The target is a response regulator from an unclassified Butyrivibrio.

Target sequence: MRVLNIEDTPTKHRAIRDVLESCRVTDIDHEMYLDDGVARYKEALAAGNPYDLLITDMWYPPEKGMKEAECGDILVKLADKEHWDVPILVCSNQHYNYQNILGTLYFSENVDWEGQLRKYVEEIKKKK

Starting antibody Fv, with heavy (H:) and light (L:) chains each numbered sequentially and target residues left unprefixed: VH: EVQLVQSGAEVKKPGESLKISCKGSGYDILIFFTHWVRQAPGQRLEWMGSIFELFDKLAYNQKFKDRFVFSLDTSVSTAYLQISSLKAEDTAVYYCARGIQEPATYWGQGTTVTVSS VL: DIQMTQSPSSVSASVGDRVTITCSASQGIGDDLNWYQQKPGKAPKLLIYHADDLFSGVPSRFSGSGSGTDFTLTISSLQPEDFATYYCQYGYKDLWTFGGGTKLEIK

Folding the sequences together gives this model.
Amino acid sequence: MRVLNIEDTPTKHRAIRDVLESCRVTDIDHEMYLDDGVARYKEALAAGNPYDLLITDMWYPPEKGMKEAECGDILVKLADKEHWDVPILVCSNQHYNYQNILGTLYFSENVDWEGQLRKYVEEIKKKK
Amino acid sequence: EVQLVQSGAEVKKPGESLKISCKGSGYDILIFFTHWVRQAPGQRLEWMGSIFELFDKLAYNQKFKDRFVFSLDTSVSTAYLQISSLKAEDTAVYYCARGIQEPATYWGQGTTVTVSS
Amino acid sequence: DIQMTQSPSSVSASVGDRVTITCSASQGIGDDLNWYQQKPGKAPKLLIYHADDLFSGVPSRFSGSGSGTDFTLTISSLQPEDFATYYCQYGYKDLWTFGGGTKLEIK
């Protein structure tokens, strides 16, 4: 199972990675910028080795040297327009109702987001 | 690496048309604005407008509404600027530029257009 | 309809000088102001965005300040490669307006 996490906060990426590793998911790639994340996804798809899950934050820089923007919204809309088959999880402190995402990880210390992520990983593994 | 490569210089007569290409490489042209900027000889930079295909956004500076058309062909990662009914005052260098919001972080090399009788 | 006014239109300076260029907006624009450097026959290059944020790879001798209507680009110690034309730009979403430019010439 291959996972791409697009997130500019190292501690948040580590937390997500730890949960995925607890599910024996070890093929985890990380990108900090929207343009790098999209390029990585498309390179993997073209090489015949696509990702099985995309995890994206909502707010991160679109490219190196820039302030954060609502890049998660751009990514989800791109995936919808191009009909990407990959499951997408949006990691945020808000809820989003996109029609083409698997769900939202509500990343908060008062929410069992770790349990939510494990549940999504199990669902993806069953469909494979 | 991110690059924007524009088509070559054009020498035209008044009343003719032209189409400038701007090929983006190293990024997905759908997820950024492509801005068009012109600069007449010795003059300031002049924003012409922008296209953001993903959100169906197409904006023109009022000055450029009638004779200037922006388009995108995502299959070849190329933005186009079409100018019809060319006038002498269209003599300028035309730039394409990439941005997600307000600043342009990457620019094409420019396309020189000369309109003379 | 926001107008951007740069001053001076040109400035003559020597290597090592401190140079200040100003840009005024016809109405408040918050920090939605960017600075570009342009050399003859070349495309502009981004220096400063959001009034005071230094773009990646730009030397630290460049700095920006201001908010609202009045903005400043400062070069603390001119280098030979800094002789160029400098443009301010209002940029908010899909609307851009450029200033008239300031030509920085060698004395």

All structures and binding effects described here are computed, not measured.

## Step 1: H:Arg98

What does H:R98H do in CDR-H3? It is predicted to be damaging. The arginine forms salt bridges with Asp35 and Glu63, whereas the histidine variant cannot be placed reliably on the target. Shorter and mostly uncharged, histidine is probably a poor partner for these acids.

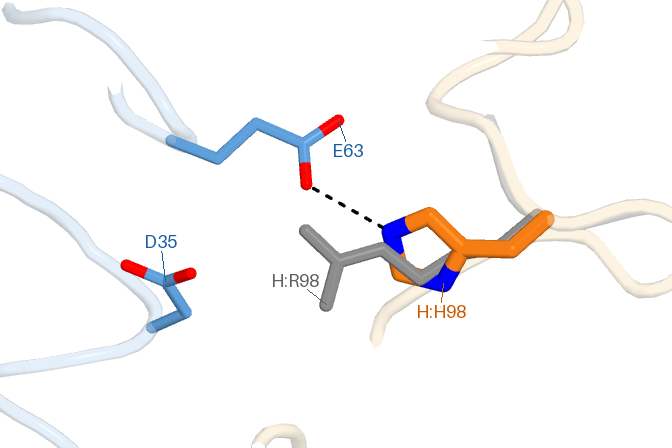
H:R98H near Asp35 and Glu63, with the old side chain in gray, the new one in orange and target residues in blue. The close-ups each come from a single predicted structure, whose polar contacts are dashed; the discussion ignores those that don't recur across predictions.

## Step 2: H:Phe55

How does H:F55L fare in CDR-H2? The modelled interaction gets stronger, and this variant becomes the running best. Phenylalanine rests against Ile74 and Lys77, while leucine only grazes Lys77, and some packing on Gly65, Met66 and Lys67 disappears too. These losses do not explain the gain.

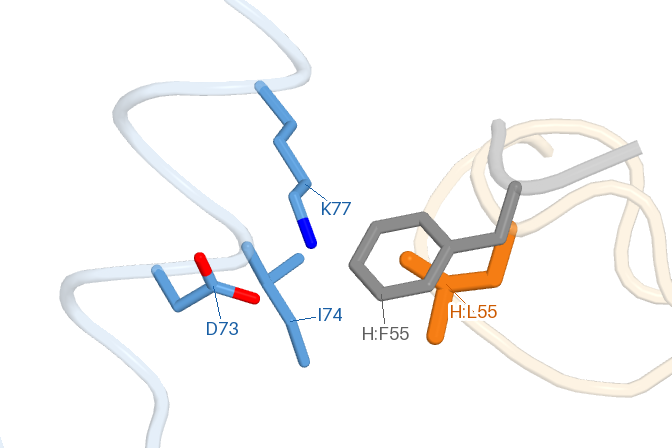
H:F55L beside Asp73, Ile74 and Lys77.

## Step 3: L:Asp53

Does L:D53N in CDR-L2 make a difference? The prediction hardly moves, so aspartate stays. Neutral asparagine gives up the salt bridge to Lys67 and finds no lasting partner, while H:Pro103 regains its packing on Met66. That charge pair appears dispensable.

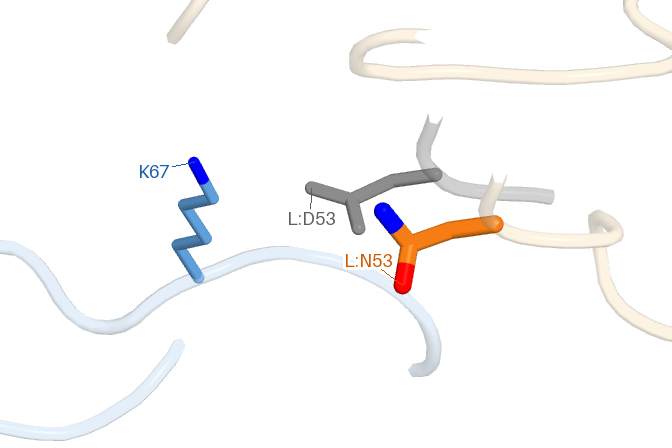
L:D53N beside Lys67.

## Step 4: H:Asp28 and L:Asp31

What about H:D28Y + L:D31E, in the first CDR of each chain? The pair is predicted to be tolerated, with no gain, and is not kept. H:Tyr28 trades a salt bridge with Lys42 for packing against it, and replaces a like-charge approach to Glu82 with a hydrogen bond. Those effects may cancel. L:Glu31 loses the aspartate's faint contact with Lys67.

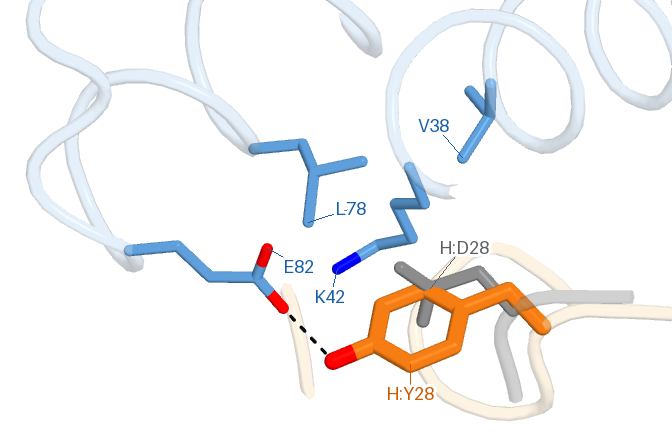
H:D28Y among Val38, Lys42, Leu78 and Glu82.

## Step 5: H:Pro103

How does the calculation treat H:P103I in CDR-H3? It favors the mutation, which joins the running best. Proline only brushes Met66, but isoleucine packs against it. The larger hydrophobic side chain plausibly covers the methionine better, though removing proline may also free the loop.

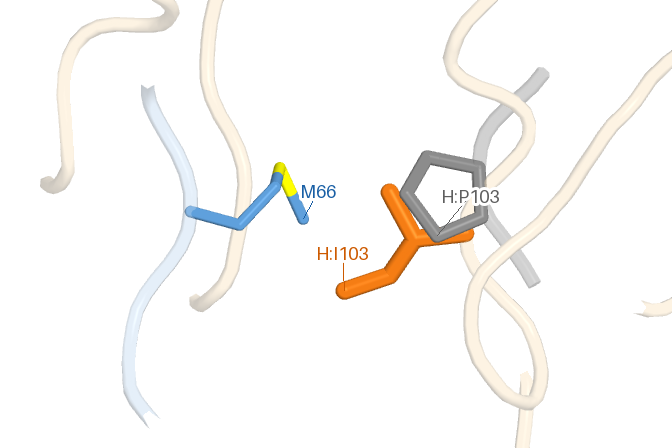
H:P103I next to Met66.

## Step 6: H:Ile31

What follows from H:I31L in CDR-H1? Predicted binding is about level, and isoleucine is retained. It spans Leu34, Val38, Ile74 and Leu78, a hydrophobic patch on the target's helices. Leucine holds only the Leu34 and Val38 side, which suggests that a similarly sized nonpolar residue can suffice.

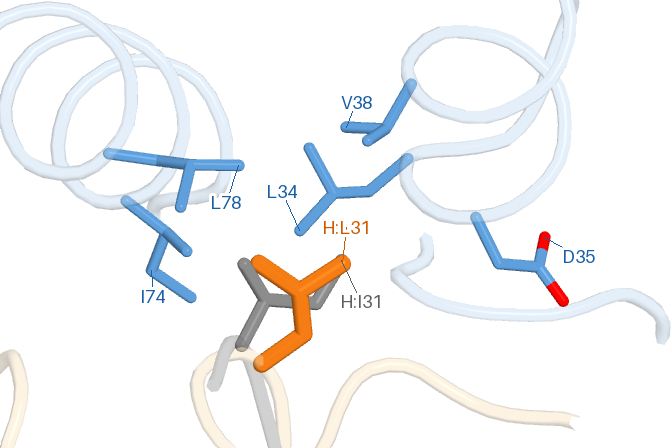
H:I31L among Leu34, Asp35, Val38, Ile74 and Leu78.

## Step 7: H:Leu55

Where does H:L55Y lead? It is predicted to be tolerated but no better, so leucine remains. Leucine skims Asp73 and Lys77, while tyrosine hydrogen-bonds to Asp73 and lies against Ile74 and Lys77. Given step 2, the hydroxyl may be offsetting a cost of the aromatic ring.

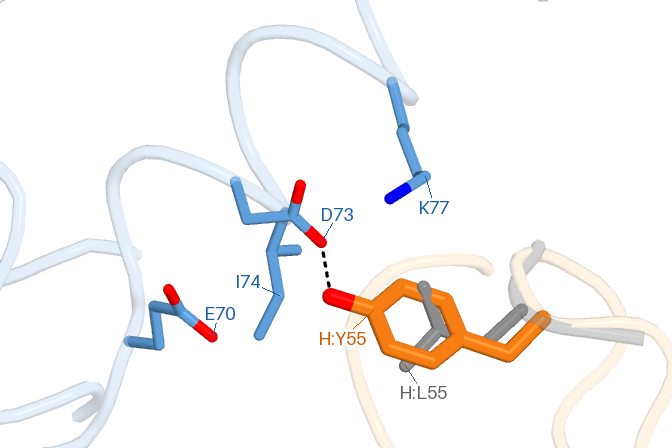
H:L55Y near Glu70, Asp73, Ile74 and Lys77.

## Step 8: H:Arg98

What is the effect of H:R98N? The calculation strongly disfavors it, and it is dropped. Arginine pairs with Asp35 and Glu63, but with asparagine no dependable binding arrangement emerges. Like histidine, it lacks the reach and firm positive charge that this acidic spot seems to need.

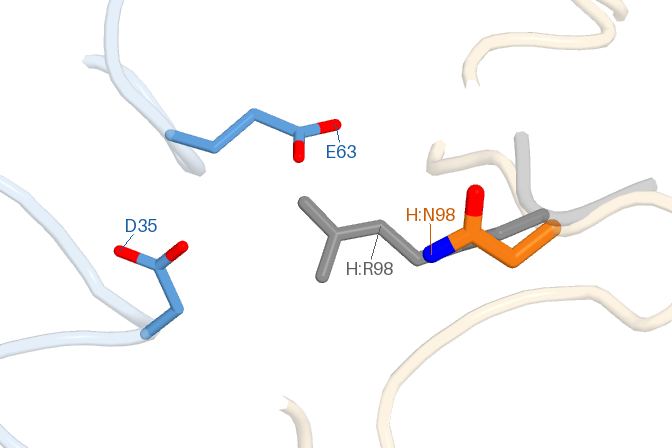
H:R98N near Asp35 and Glu63.

## Step 9: H:Gln101

Does H:Q101E in CDR-H3 matter? It is predicted to be advantageous and is carried forward. Neither glutamine nor glutamate holds a steady contact with the target, and nearby H:Thr105 loses its hydrogen bond and packing with Glu63. The contacts leave the improvement unexplained.

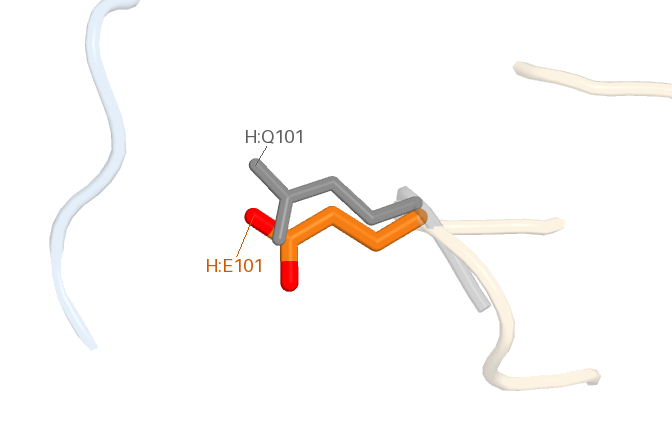
H:Q101E, with no target residue close enough to be drawn.

## Step 10: H:Leu55

What happens with H:L55F in the current background? The modelled interaction gets weaker, so leucine stays. Phenylalanine packs on Asp73, Ile74 and Lys77, where leucine just grazes the lysine, and H:Arg98 recovers a salt bridge to Asp35 that had lapsed. As in step 2, more contact does not mean a better prediction.

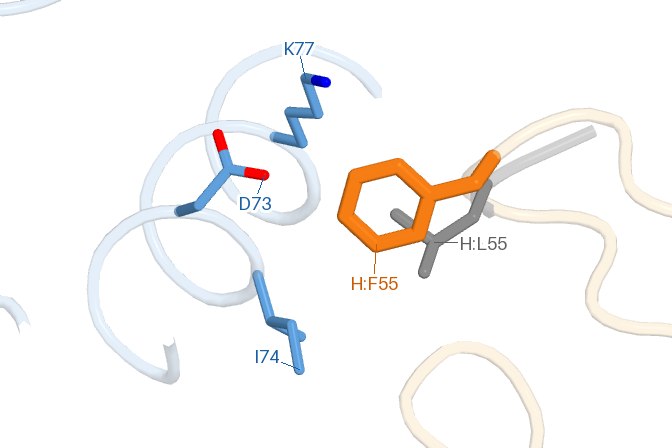
H:L55F beside Asp73, Ile74 and Lys77.

## Step 11: H:Leu55 and L:Asp53

How do H:L55F + L:D53N behave together? The combination is disfavored by the calculation and set aside. The ring again lies on Ile74 and Lys77, and L:Asn53 packs against Lys67 in place of the salt bridge. Phenylalanine is the likelier cause, since it was unfavorable alone, whereas asparagine was neutral in step 3.

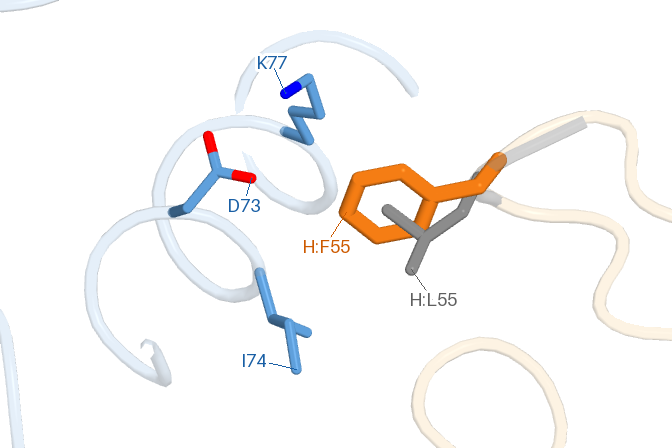
H:L55F, from the paired mutations, with Asp73, Ile74 and Lys77.

## Step 12: H:Thr105

What does H:T105S bring to CDR-H3? The modelled interaction is essentially unchanged, and threonine is kept. Serine lacks threonine's methyl group and exchanges packing on Met66 for a hydrogen bond to Glu63, while H:Arg98 reconnects with Asp35. Either small hydroxyl side chain seems to serve.

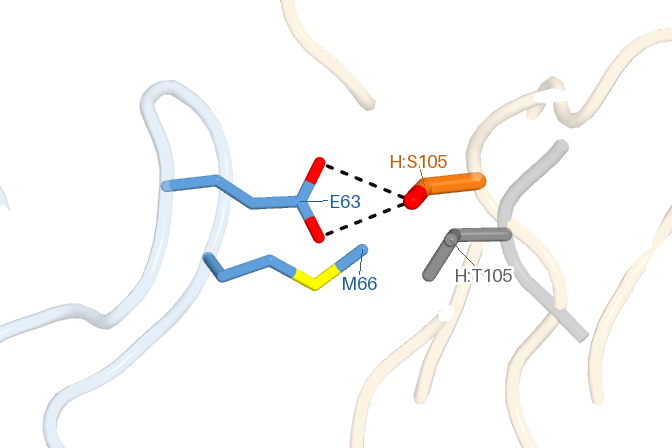
H:T105S between Glu63 and Met66.

## Step 13: H:Ile31

How does H:I31S compare with the running best? It is predicted to be severely damaging and is discarded. Isoleucine covers Leu34, Val38, Ile74 and Leu78, while the serine variant yields no trustworthy model of the complex. Since leucine was tolerated, the patch probably needs nonpolar bulk, which small, polar serine cannot supply.

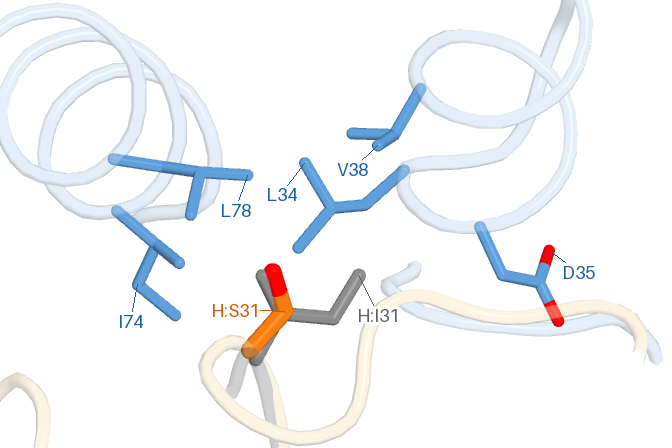
H:I31S facing Leu34, Asp35, Val38, Ile74 and Leu78.

## Step 14: H:Leu54

And H:L54K, in CDR-H2? The modelled interaction gets much weaker, so leucine is retained. It nestles against Ile74, Lys77, Leu78 and Lys81, whereas the lysine variant has no convincing placement. A positive charge here would probably be repelled by the target's lysines and sit badly on the nonpolar residues beside them.

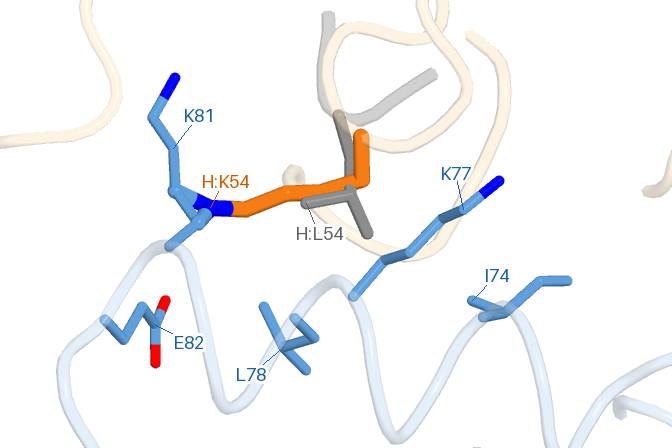
H:L54K near Ile74, Lys77, Leu78, Lys81 and Glu82.

## Step 15: L:Tyr49 and L:Leu95

What comes of L:Y49F + L:L95Q? The pair is predicted to be advantageous, and both enter the running best. In the framework, L:Phe49 keeps the ring's packing on Met66 but loses tyrosine's hydrogen bond to the Gly65 backbone. Position 95, in CDR-L3, has no persistent target contact before or after. The contacts do not account for the gain, and neither mutation can be credited alone.

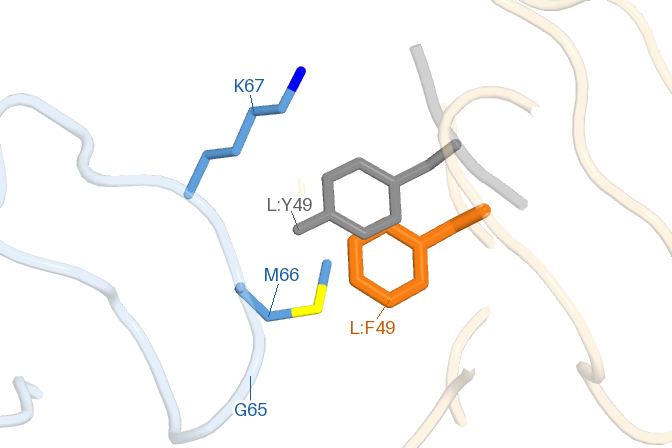
L:Y49F beside Gly65, Met66 and Lys67.

## Step 16: L:Asp31 and L:Asp94

Do L:D31P + L:D94P, in CDR-L1 and CDR-L3, shift the prediction? They are predicted to be tolerated, without benefit, and are left out. L:Pro31 loses a glancing contact with Lys67, and position 94 makes no steady contact either way. Heavy-chain packing shifts, with H:Phe32 replacing H:Ile100 on Pro62. The mutated sites seem peripheral.

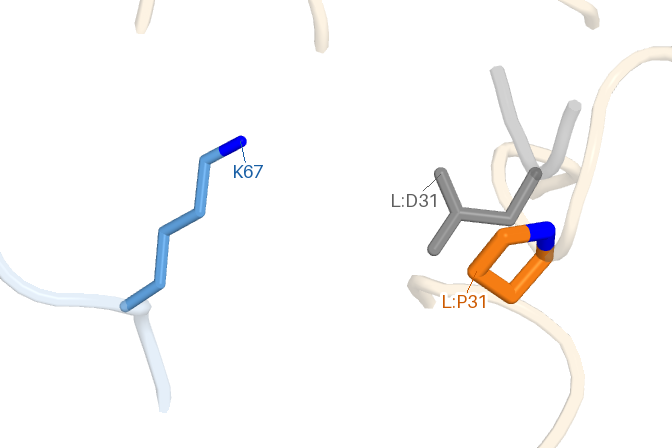
L:D31P near Lys67.

## Step 17: H:Phe52

What does H:F52I change in CDR-H2? It is heavily disfavored by the calculation and is not adopted. Phenylalanine packs on Ile74, but isoleucine makes no lasting contact, and H:Ile31 slips off Val38. A new salt bridge from H:Glu53 to Lys81 does not compensate. The ring may both reach the hydrophobic patch and support the neighboring loops.

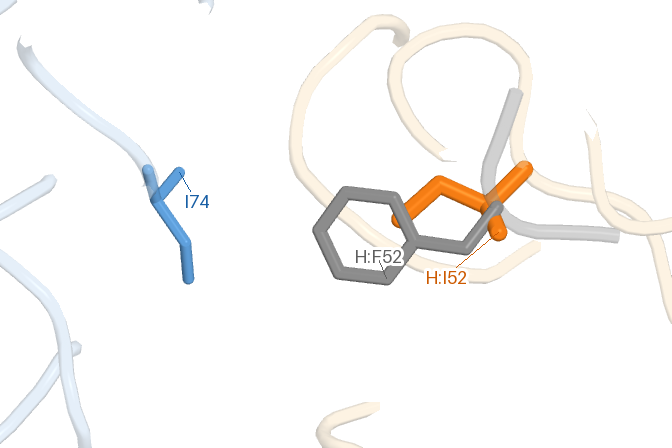
H:F52I beside Ile74.

## What the target wants

The best design carries H:F55L + H:Q101E + H:P103I + L:Y49F + L:L95Q. Its predicted binding is far better than the starting design's, and its interface is modelled with confidence.

Final sequence: VH: EVQLVQSGAEVKKPGESLKISCKGSGYDILIFFTHWVRQAPGQRLEWMGSIFELLDKLAYNQKFKDRFVFSLDTSVSTAYLQISSLKAEDTAVYYCARGIEEIATYWGQGTTVTVSS VL: DIQMTQSPSSVSASVGDRVTITCSASQGIGDDLNWYQQKPGKAPKLLIFHADDLFSGVPSRFSGSGSGTDFTLTISSLQPEDFATYYCQYGYKDQWTFGGGTKLEIK

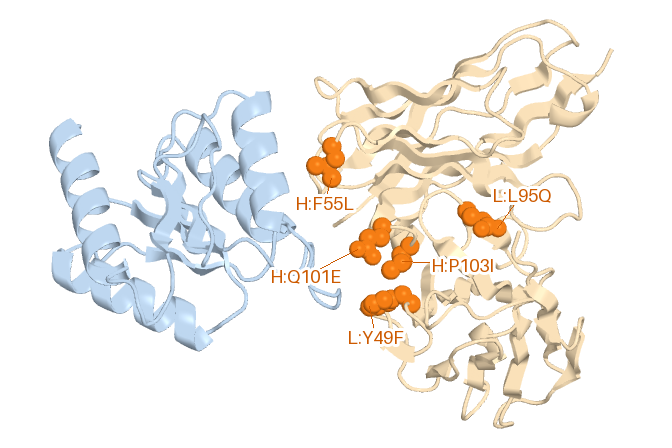
The final complex, with the target in pale blue, the binder in pale orange and side chains that differ from the start as orange spheres.

Above all, the predictions favor nonpolar cover for the helical patch of Leu34, Val38, Ile74 and Leu78. That means isoleucine or leucine at H:31, phenylalanine at H:52 and leucine at H:54. They also favor arginine at H:98, whose salt bridge to Glu63 persists in the final model. At H:55, leucine is preferred to phenylalanine, with tyrosine about equal to leucine.

Around the Met66 loop, the calculation favors isoleucine over proline at H:103, although its packing is not a steady feature of the final model. There, H:Ile100 and L:Phe49 cover the methionine. Glutamate at H:101 is favored for reasons the contacts do not reveal, while the L:Asp53 salt bridge and the L:Tyr49 hydrogen bond appear optional.

The predictions argue against serine at H:31, isoleucine at H:52, lysine at H:54, and histidine or asparagine at H:98. Beyond those anchors, extra contacts alone are a poor guide to predicted binding.